A tyrosine on a β-strand of the target, a DUF3303 domain-containing protein, lay where the CDR-H1 and CDR-H2 loops of an antibody Fv came together. All structures and binding effects described here came from a structure prediction model rather than from measurement, and real binding may differ.

Target sequence: MTNRIKFIWDFHGPNGKPTAEHHIKHLGEFVEAKNLQNTILGVEQITPNHHIAFLVVDKELMDSLRAILKPNRGQYYEEE

Starting Fv: VH: QVQLVQSGAEVKKPGASVKVSCKASGYSFRRYPINWMRQAPGQGLEWMGWIDLAWEETTYADKFQGRVTFTLDTSISTAYMELSRLRSDDTAVYYCARGLDEYTPQAIAYWGQGTLVTVSS VL: DVVMTQSPLSLPVTLGQPASISCRSSQSVNDEYGVAYLHWYLQKPGQSPQLLIYLASNRASGVPDRFSGSGSGTDFTLKISRVEAEDVGVYYCMQARTDPYTFGQGTKLEIK

The two are predicted to dock like this:
Amino acid sequence: MTNRIKFIWDFHGPNGKPTAEHHIKHLGEFVEAKNLQNTILGVEQITPNHHIAFLVVDKELMDSLRAILKPNRGQYYEEE
Amino acid sequence: QVQLVQSGAEVKKPGASVKVSCKASGYSFRRYPINWMRQAPGQGLEWMGWIDLAWEETTYADKFQGRVTFTLDTSISTAYMELSRLRSDDTAVYYCARGLDEYTPQAIAYWGQGTLVTVSS
Amino acid sequence: DVVMTQSPLSLPVTLGQPASISCRSSQSVNDEYGVAYLHWYLQKPGQSPQLLIYLASNRASGVPDRFSGSGSGTDFTLKISRVEAEDVGVYYCMQARTDPYTFGQGTKLEIK
């Protein structure tokens, strides 16, 4: 298992949850279309007015996928 | 507990360089950017920039571009700030700091104790 | 650079009375979703700054509820409902919407 990076999209405001859920649907379609391995997808509520969509990918794919998907930010994914 | 512990005070001559260390503990070091600020005696705070290992990004405020370098040593969870060609108006307390959490990284919440750098002729 | 202007710069207050500090930015610090990237700090004498309020109105952990923040866009206010002796220090607003992050000049709160 190589290092993985968590791409994060931030969605603020009252429509944050449905917007994040819509975004994750498109990310799922992208993952399937590109046959990406070792991925994790999800939506998370940070506060009532802040939701995120996230996509965890192998770090070696960071530069190419960052340029295509344009996440707001990224973090090293920590295996628990 | 998140903790940032900085190196001790420095006295330098104009034209020299200084390197301040910032040792982190209590969290996964590589997941969070390190910000650097300074505060001249009796003055306000000034943001110098930040370094983010995960996003492979280093940003220097334009004022410091060309004189400041941020580096990291992940093996010892330590960040470094080096400021070169020191002038007397670089006399300040220098701070390293980390953002609040992974969701609000720009809210600078955990600060080191500060390092006084005195530049005098 | 976004200029942050605080008012007043010196704020003598009687113990137990309210205090209010204004912060104005030279341009909006809101993102496209209306979130204001405006934070408030207190620097007590001889200490590092401590985060009080983040994103205009959220209290940081451990901050008493007598502190509150409000505002959006370019105009922001920090309020202390009842000033206590431990509130003495210099208060800073900071915008983190646009690089470089910039601080206000500071407001020195003193007990008179």

Binder residues carry the prefix H: for the heavy chain or L: for the light chain, and target residues have no prefix. Numbering is sequential along each chain and follows no antibody scheme.

In the starting design, that tyrosine, Tyr76, was surrounded by H:Arg30, H:Arg31, H:Leu53 and H:Ala54. Nearby, H:Trp55 sat among Ile5, Phe7, Met62, Arg66, Pro71, Arg73 and Gly74. CDR-H3 reached Arg73, Gln75 and the area around Ile46, while CDR-L1 rested on His12. Each mutant was built from the best design so far, the current lead, and compared with it.

The mutant carrying H:R31H, H:A54Y and H:E102D was predicted to bind more weakly than the start. H:Arg31 had hydrogen-bonded to Gln75 and the Tyr76 backbone, H:Ala54 had fitted against both residues, and the backbone of H:Glu102 had bonded to Arg73. The mutant could not be placed reliably, so its contacts were unknown. Shorter side chains at H:31 and H:102, or a bulky ring in place of a methyl group, may have spoiled the fit along this strand.

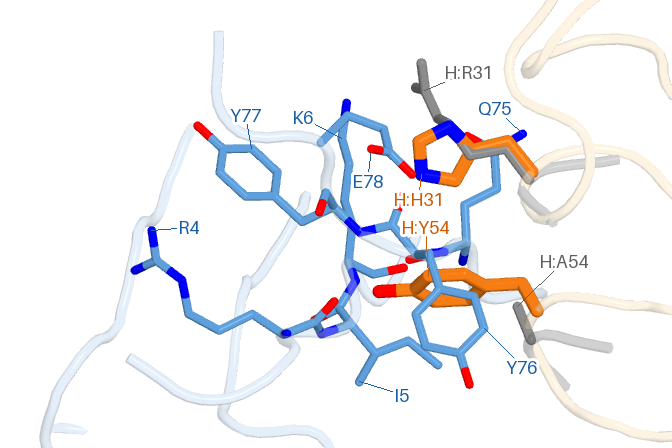
H:A54Y and H:R31H laid onto the earlier pose near Gln75, Tyr76 and Glu78, with old side chains gray, new ones orange and target residues blue. Each close-up shows one of several predicted models, with close polar atoms joined by dashes; the text counts only contacts that most of the models share.

With H:Y103H and L:V35L, the Fv was predicted to bind more tightly, and it became the current lead. In CDR-H3, H:Tyr103 had hydrogen-bonded to Glu44 and lain against Ile46 and Ile52, whereas histidine kept only Ile46. In CDR-L1, leucine merely grazed His12, where valine had made fuller contact. These reduced contacts did not explain the gain.

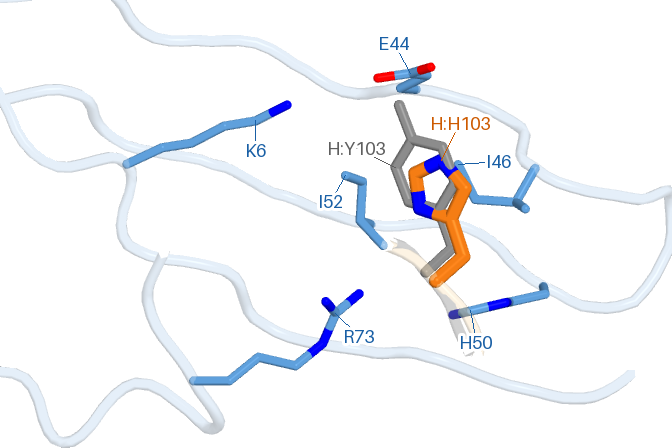
H:Y103H with Glu44, Ile46, Ile52 and Arg73.

H:W55E with L:Y33N made predicted binding far weaker. The tryptophan had covered the largely nonpolar patch around Ile5, Phe7 and Met62, and the tyrosine had leaned on His12. No dependable pose emerged. Glutamate offers little nonpolar surface and is costly to bury, which made it a plausible cause, although the light-chain ring was removed at the same time.

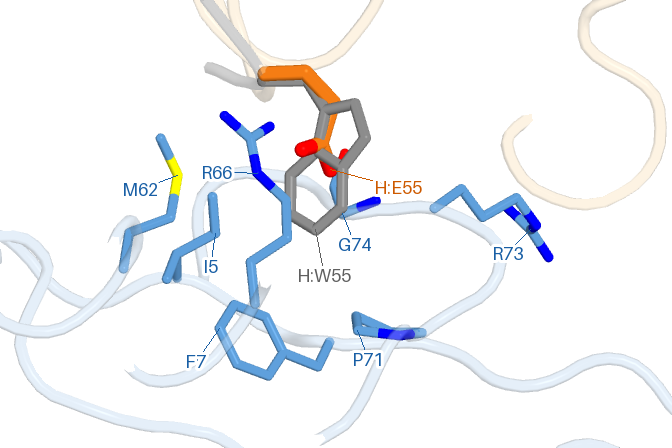
H:W55E superimposed on the earlier pose, among Ile5, Phe7, Met62 and Arg66.

Predicted binding was also much weaker for H:H103Y with L:L35I. These replacements restored the original tyrosine at the position facing Ile46 and put a β-branched side chain near His12. The resulting complex was too uncertain for contacts to be read. The outcome was consistent with a preference for histidine at H:103, without isolating it.

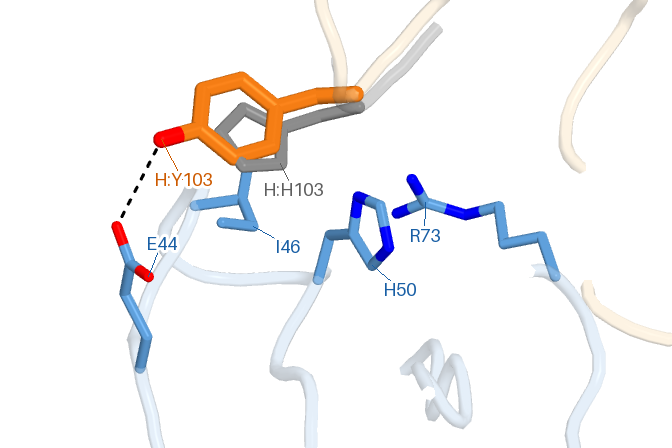
H:H103Y with Glu44, Ile46, His50 and Arg73.

A mutant combining H:R31I, H:H103Y and L:L35V was predicted to bind far more weakly. It undid both accepted replacements and removed the arginine that had run alongside Gln75, Tyr76 and Glu78. Its position on the target was unresolved. Isoleucine is shorter than arginine and forms no side-chain hydrogen bonds, which may have added to the cost of the reversions.

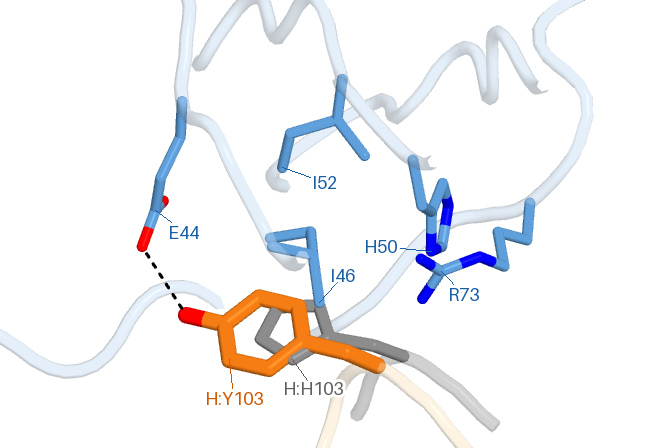
H:H103Y shown with Glu44, Ile46, Ile52 and Arg73.

Together, H:Y32F, H:E102Q and L:Y33A weakened predicted binding. Phenylalanine at H:32 brushed Gln75 as tyrosine had, and alanine at L:33 still met His12. Glutamine at H:102 kept the backbone bond to Arg73 and the contact with Gln75, but lacked the Lys6 salt bridge and Ile8 contact that glutamate made in the current lead. Either the lost charge or the smaller surface at L:33 could have contributed.

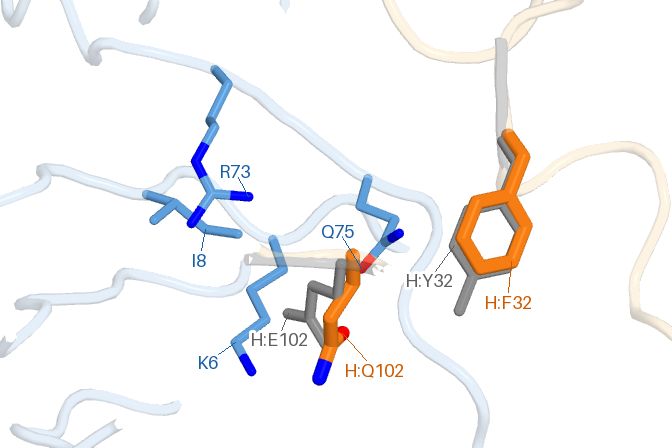
H:E102Q and H:Y32F with Lys6, Ile8, Arg73 and Gln75.

For H:R31Q, H:Y32Q and H:A54W, the prediction was much weaker binding. The original residues had all faced the Gln75–Tyr76 stretch, H:Tyr32 only marginally, and no trustworthy arrangement replaced those contacts. As with the earlier tyrosine, a large ring at H:54 may have lacked room, though in both cases H:Arg31 was replaced too.

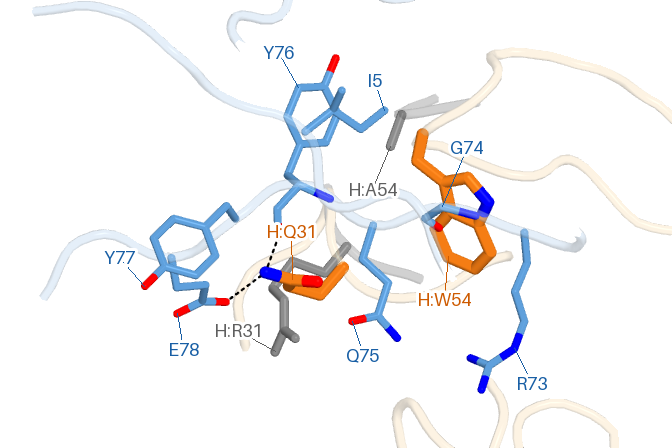
H:R31Q and H:A54W beside the target segment from Arg73 to Glu78.

The H:R30F and L:L35H mutant was predicted to bind far more weakly. H:Arg30 had lain against Tyr76, and L:Leu35 had only skimmed His12. The model found no reliable placement for the mutant. Rigid rings may have suited these positions less well than the more flexible chains they replaced, but their separate effects were unknown.

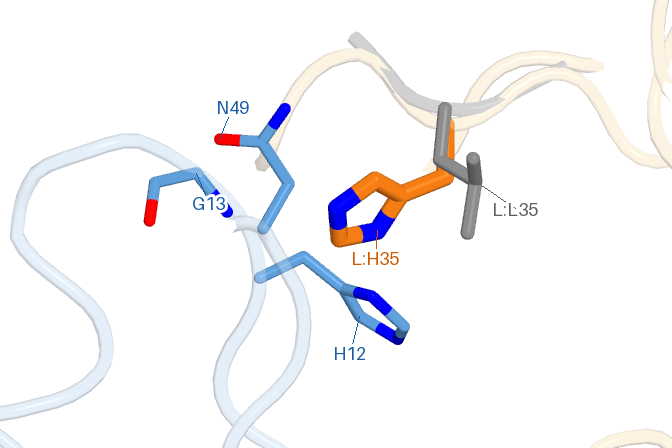
L:L35H overlaid on the earlier pose near His12, Gly13 and Asn49.

H:R31K, H:L53F and H:A109G gave tighter predicted binding, and all were carried into the current lead. H:Lys31 kept the positive charge and touched Gln75, but lost arginine's hydrogen bonds. H:Phe53 stayed against Tyr76, and the backbones of H:Phe53 and H:Ala54 gained bonds to the helix residue Lys59. Position H:109 made no lasting contact before or after.

Elsewhere, H:Arg30 gained a hydrogen bond to Tyr76, H:Ser28 settled against Glu78, and H:Glu56 no longer sat near the like-charged Asp63. The Lys6 salt bridge and the backbone bond from H:Trp55 to Arg66 disappeared. This suggested a favorable resettling of the heavy-chain loops, for which no single replacement could be credited.

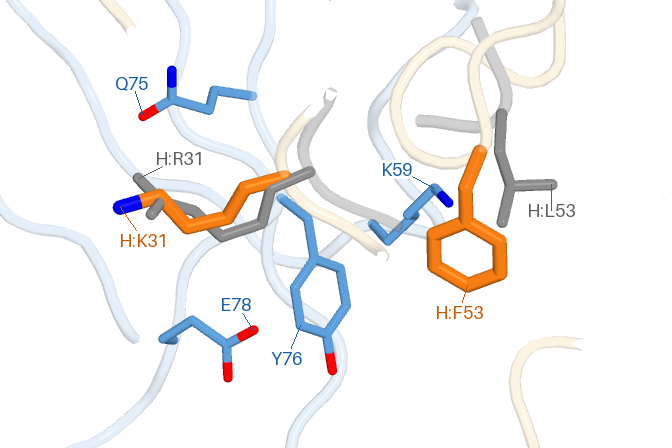
H:R31K and H:L53F with Lys59, Gln75, Tyr76 and Glu78.

An Fv bearing H:F53P, H:Q106K and L:L35V was predicted to bind more weakly. Proline hardly reached Tyr76, and the backbone bonds to Lys59 were lost, as were the H:Arg30 bond to Tyr76 and the H:Trp55 contact with Ile5. H:Arg30 and H:Glu102 gained salt bridges to Glu78 and Lys6, respectively. Since H:106 stayed off the target and L:Val35 still met His12, distortion of CDR-H2 by the small, rigid proline seemed the likeliest explanation.

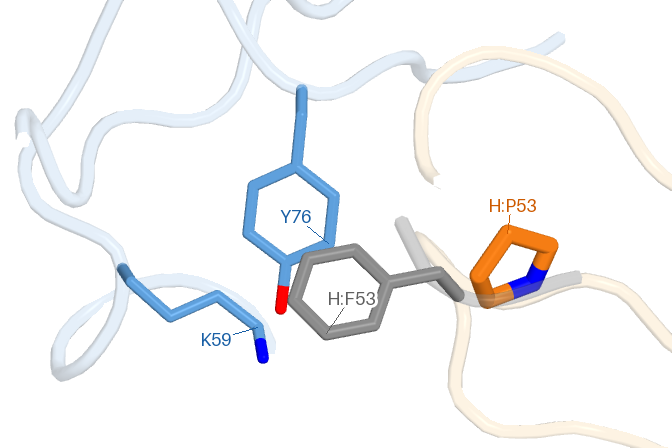
H:F53P with Lys59 and Tyr76.

Far weaker binding was predicted for H:R30I, H:W55V and L:D31N. H:Arg30 had bonded to Tyr76, H:Trp55 had spanned its broad patch, and L:Asp31 had scarcely reached His12. The mutant's pose was uncertain. Valine is hydrophobic but probably too small to stand in for an indole ring, and isoleucine could not supply arginine's polar end.

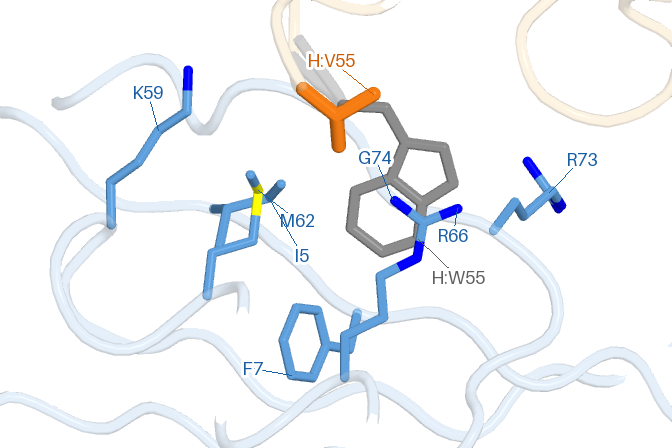
H:W55V placed on the earlier pose near Ile5, Phe7, Met62 and Arg73.

H:R30K, L:Y33R and L:L35Y sharply weakened predicted binding. H:Lys30 touched Tyr76 without hydrogen-bonding to it. L:Arg33 retained the bond that tyrosine had made to the Asp10 backbone in the current lead, but gave up contact with Phe11 and His12, while L:Tyr35 remained against His12. H:Phe53 also lost its Lys59 bond, and H:Glu56 again approached Asp63. Conserving a charge or a hydrogen bond apparently did not preserve the overall fit.

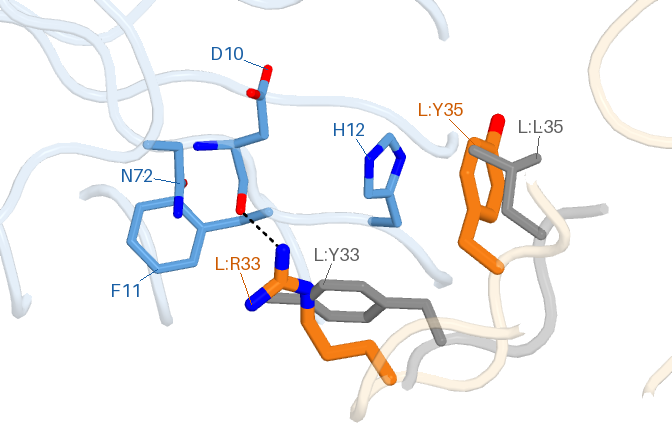
L:Y33R and L:L35Y with Asp10, Phe11, His12 and Asn72.

The mutant with H:T104V, L:G34N and L:A96S was predicted to bind much more weakly. None of these positions contacted the target consistently in either form, yet the H:Arg30 bond to Tyr76 and the CDR-H2 backbone bonds to Lys59 vanished. An indirect change in loop shape was possible, since glycine, for example, permits backbone angles that most residues disfavor.

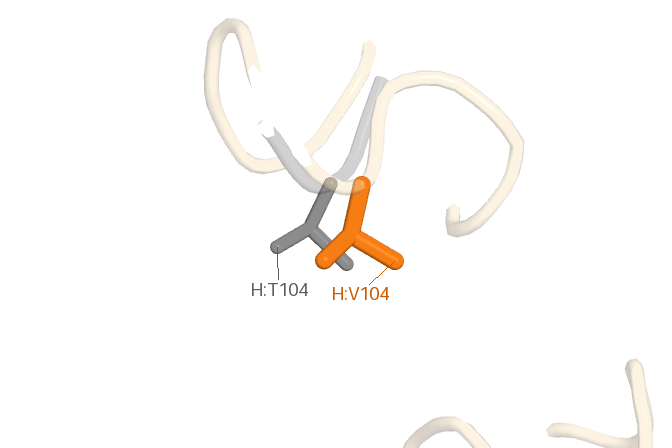
H:T104V, with no target residue close enough to be drawn.

With H:S28W, L:D31T and L:Y33A, predicted binding became far weaker. Tryptophan spread across Tyr76, Tyr77 and Glu78 but lost serine's hydrogen bond to Glu78. The new light-chain residues made no stable contact, removing tyrosine's hold on Asp10, Phe11 and His12. H:Lys31 traded Gln75 for a salt bridge to Glu78 and the Lys6 bridge returned, while H:Arg30 and H:Phe53 lost their hydrogen bonds. The added contacts seemingly could not offset the losses.

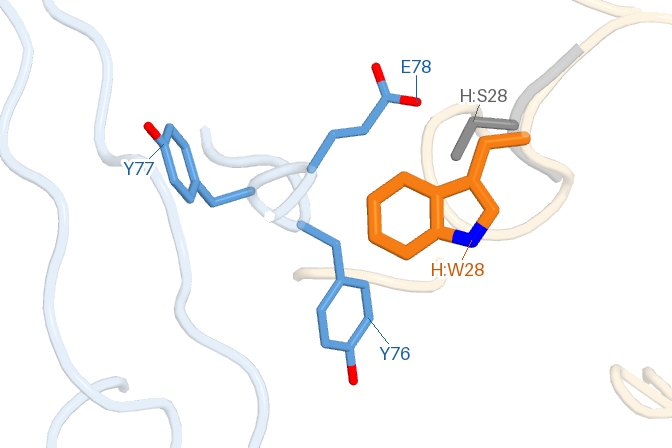
H:S28W with Tyr76, Tyr77 and Glu78.

The combination of L:N30L, L:D99A and L:Y101F was predicted to bind more tightly and became the current lead. None of these CDR-L1 and CDR-L3 positions engaged the target steadily, before or after, and H:Phe53 lost its backbone bond to Lys59. Each replacement reduced polarity, but the contacts did not account for the improvement.

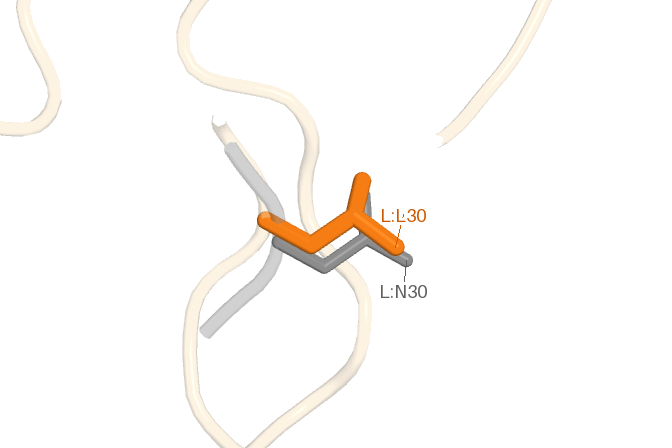
L:N30L, with no target residue near enough to show.

That mutant was the best design overall and was predicted to bind far more tightly than the start, with moderate confidence in its modelled interface. It carried H:R31K, H:L53F, H:Y103H, H:A109G, L:N30L, L:V35L, L:D99A and L:Y101F.

Final Fv: VH: QVQLVQSGAEVKKPGASVKVSCKASGYSFRKYPINWMRQAPGQGLEWMGWIDFAWEETTYADKFQGRVTFTLDTSISTAYMELSRLRSDDTAVYYCARGLDEHTPQAIGYWGQGTLVTVSS VL: DVVMTQSPLSLPVTLGQPASISCRSSQSVLDEYGLAYLHWYLQKPGQSPQLLIYLASNRASGVPDRFSGSGSGTDFTLKISRVEAEDVGVYYCMQARTAPFTFGQGTKLEIK

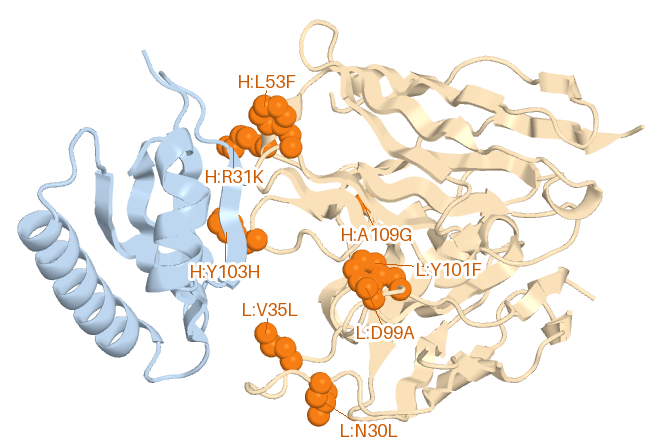
The whole final complex, with the target pale blue, the binder pale orange and side chains that differ from the start as orange spheres.

Because replacements always came in groups, preferences at individual positions remained inferences. The predictions favored a large aromatic, H:Trp55, on the Ile5–Phe7–Met62 patch, followed by the acidic H:Glu56 and H:Glu57 paired with Lys59 and Arg66. Around Tyr76 and Glu78, they favored hydrogen bonds from H:Ser28 and H:Arg30, a long basic side chain at H:31, phenylalanine at H:53 and a small residue at H:54. H:Glu102 and H:His103 held Arg73, while L:Tyr33 bonded to the Asp10 backbone and covered His12 together with L:Leu35. The predictions disfavored mutants that shrank H:Trp55, enlarged H:Ala54, put proline at H:53, or replaced H:Arg30 or L:Tyr33. Loop positions away from the interface also called for care, since changes there moved predicted binding in both directions.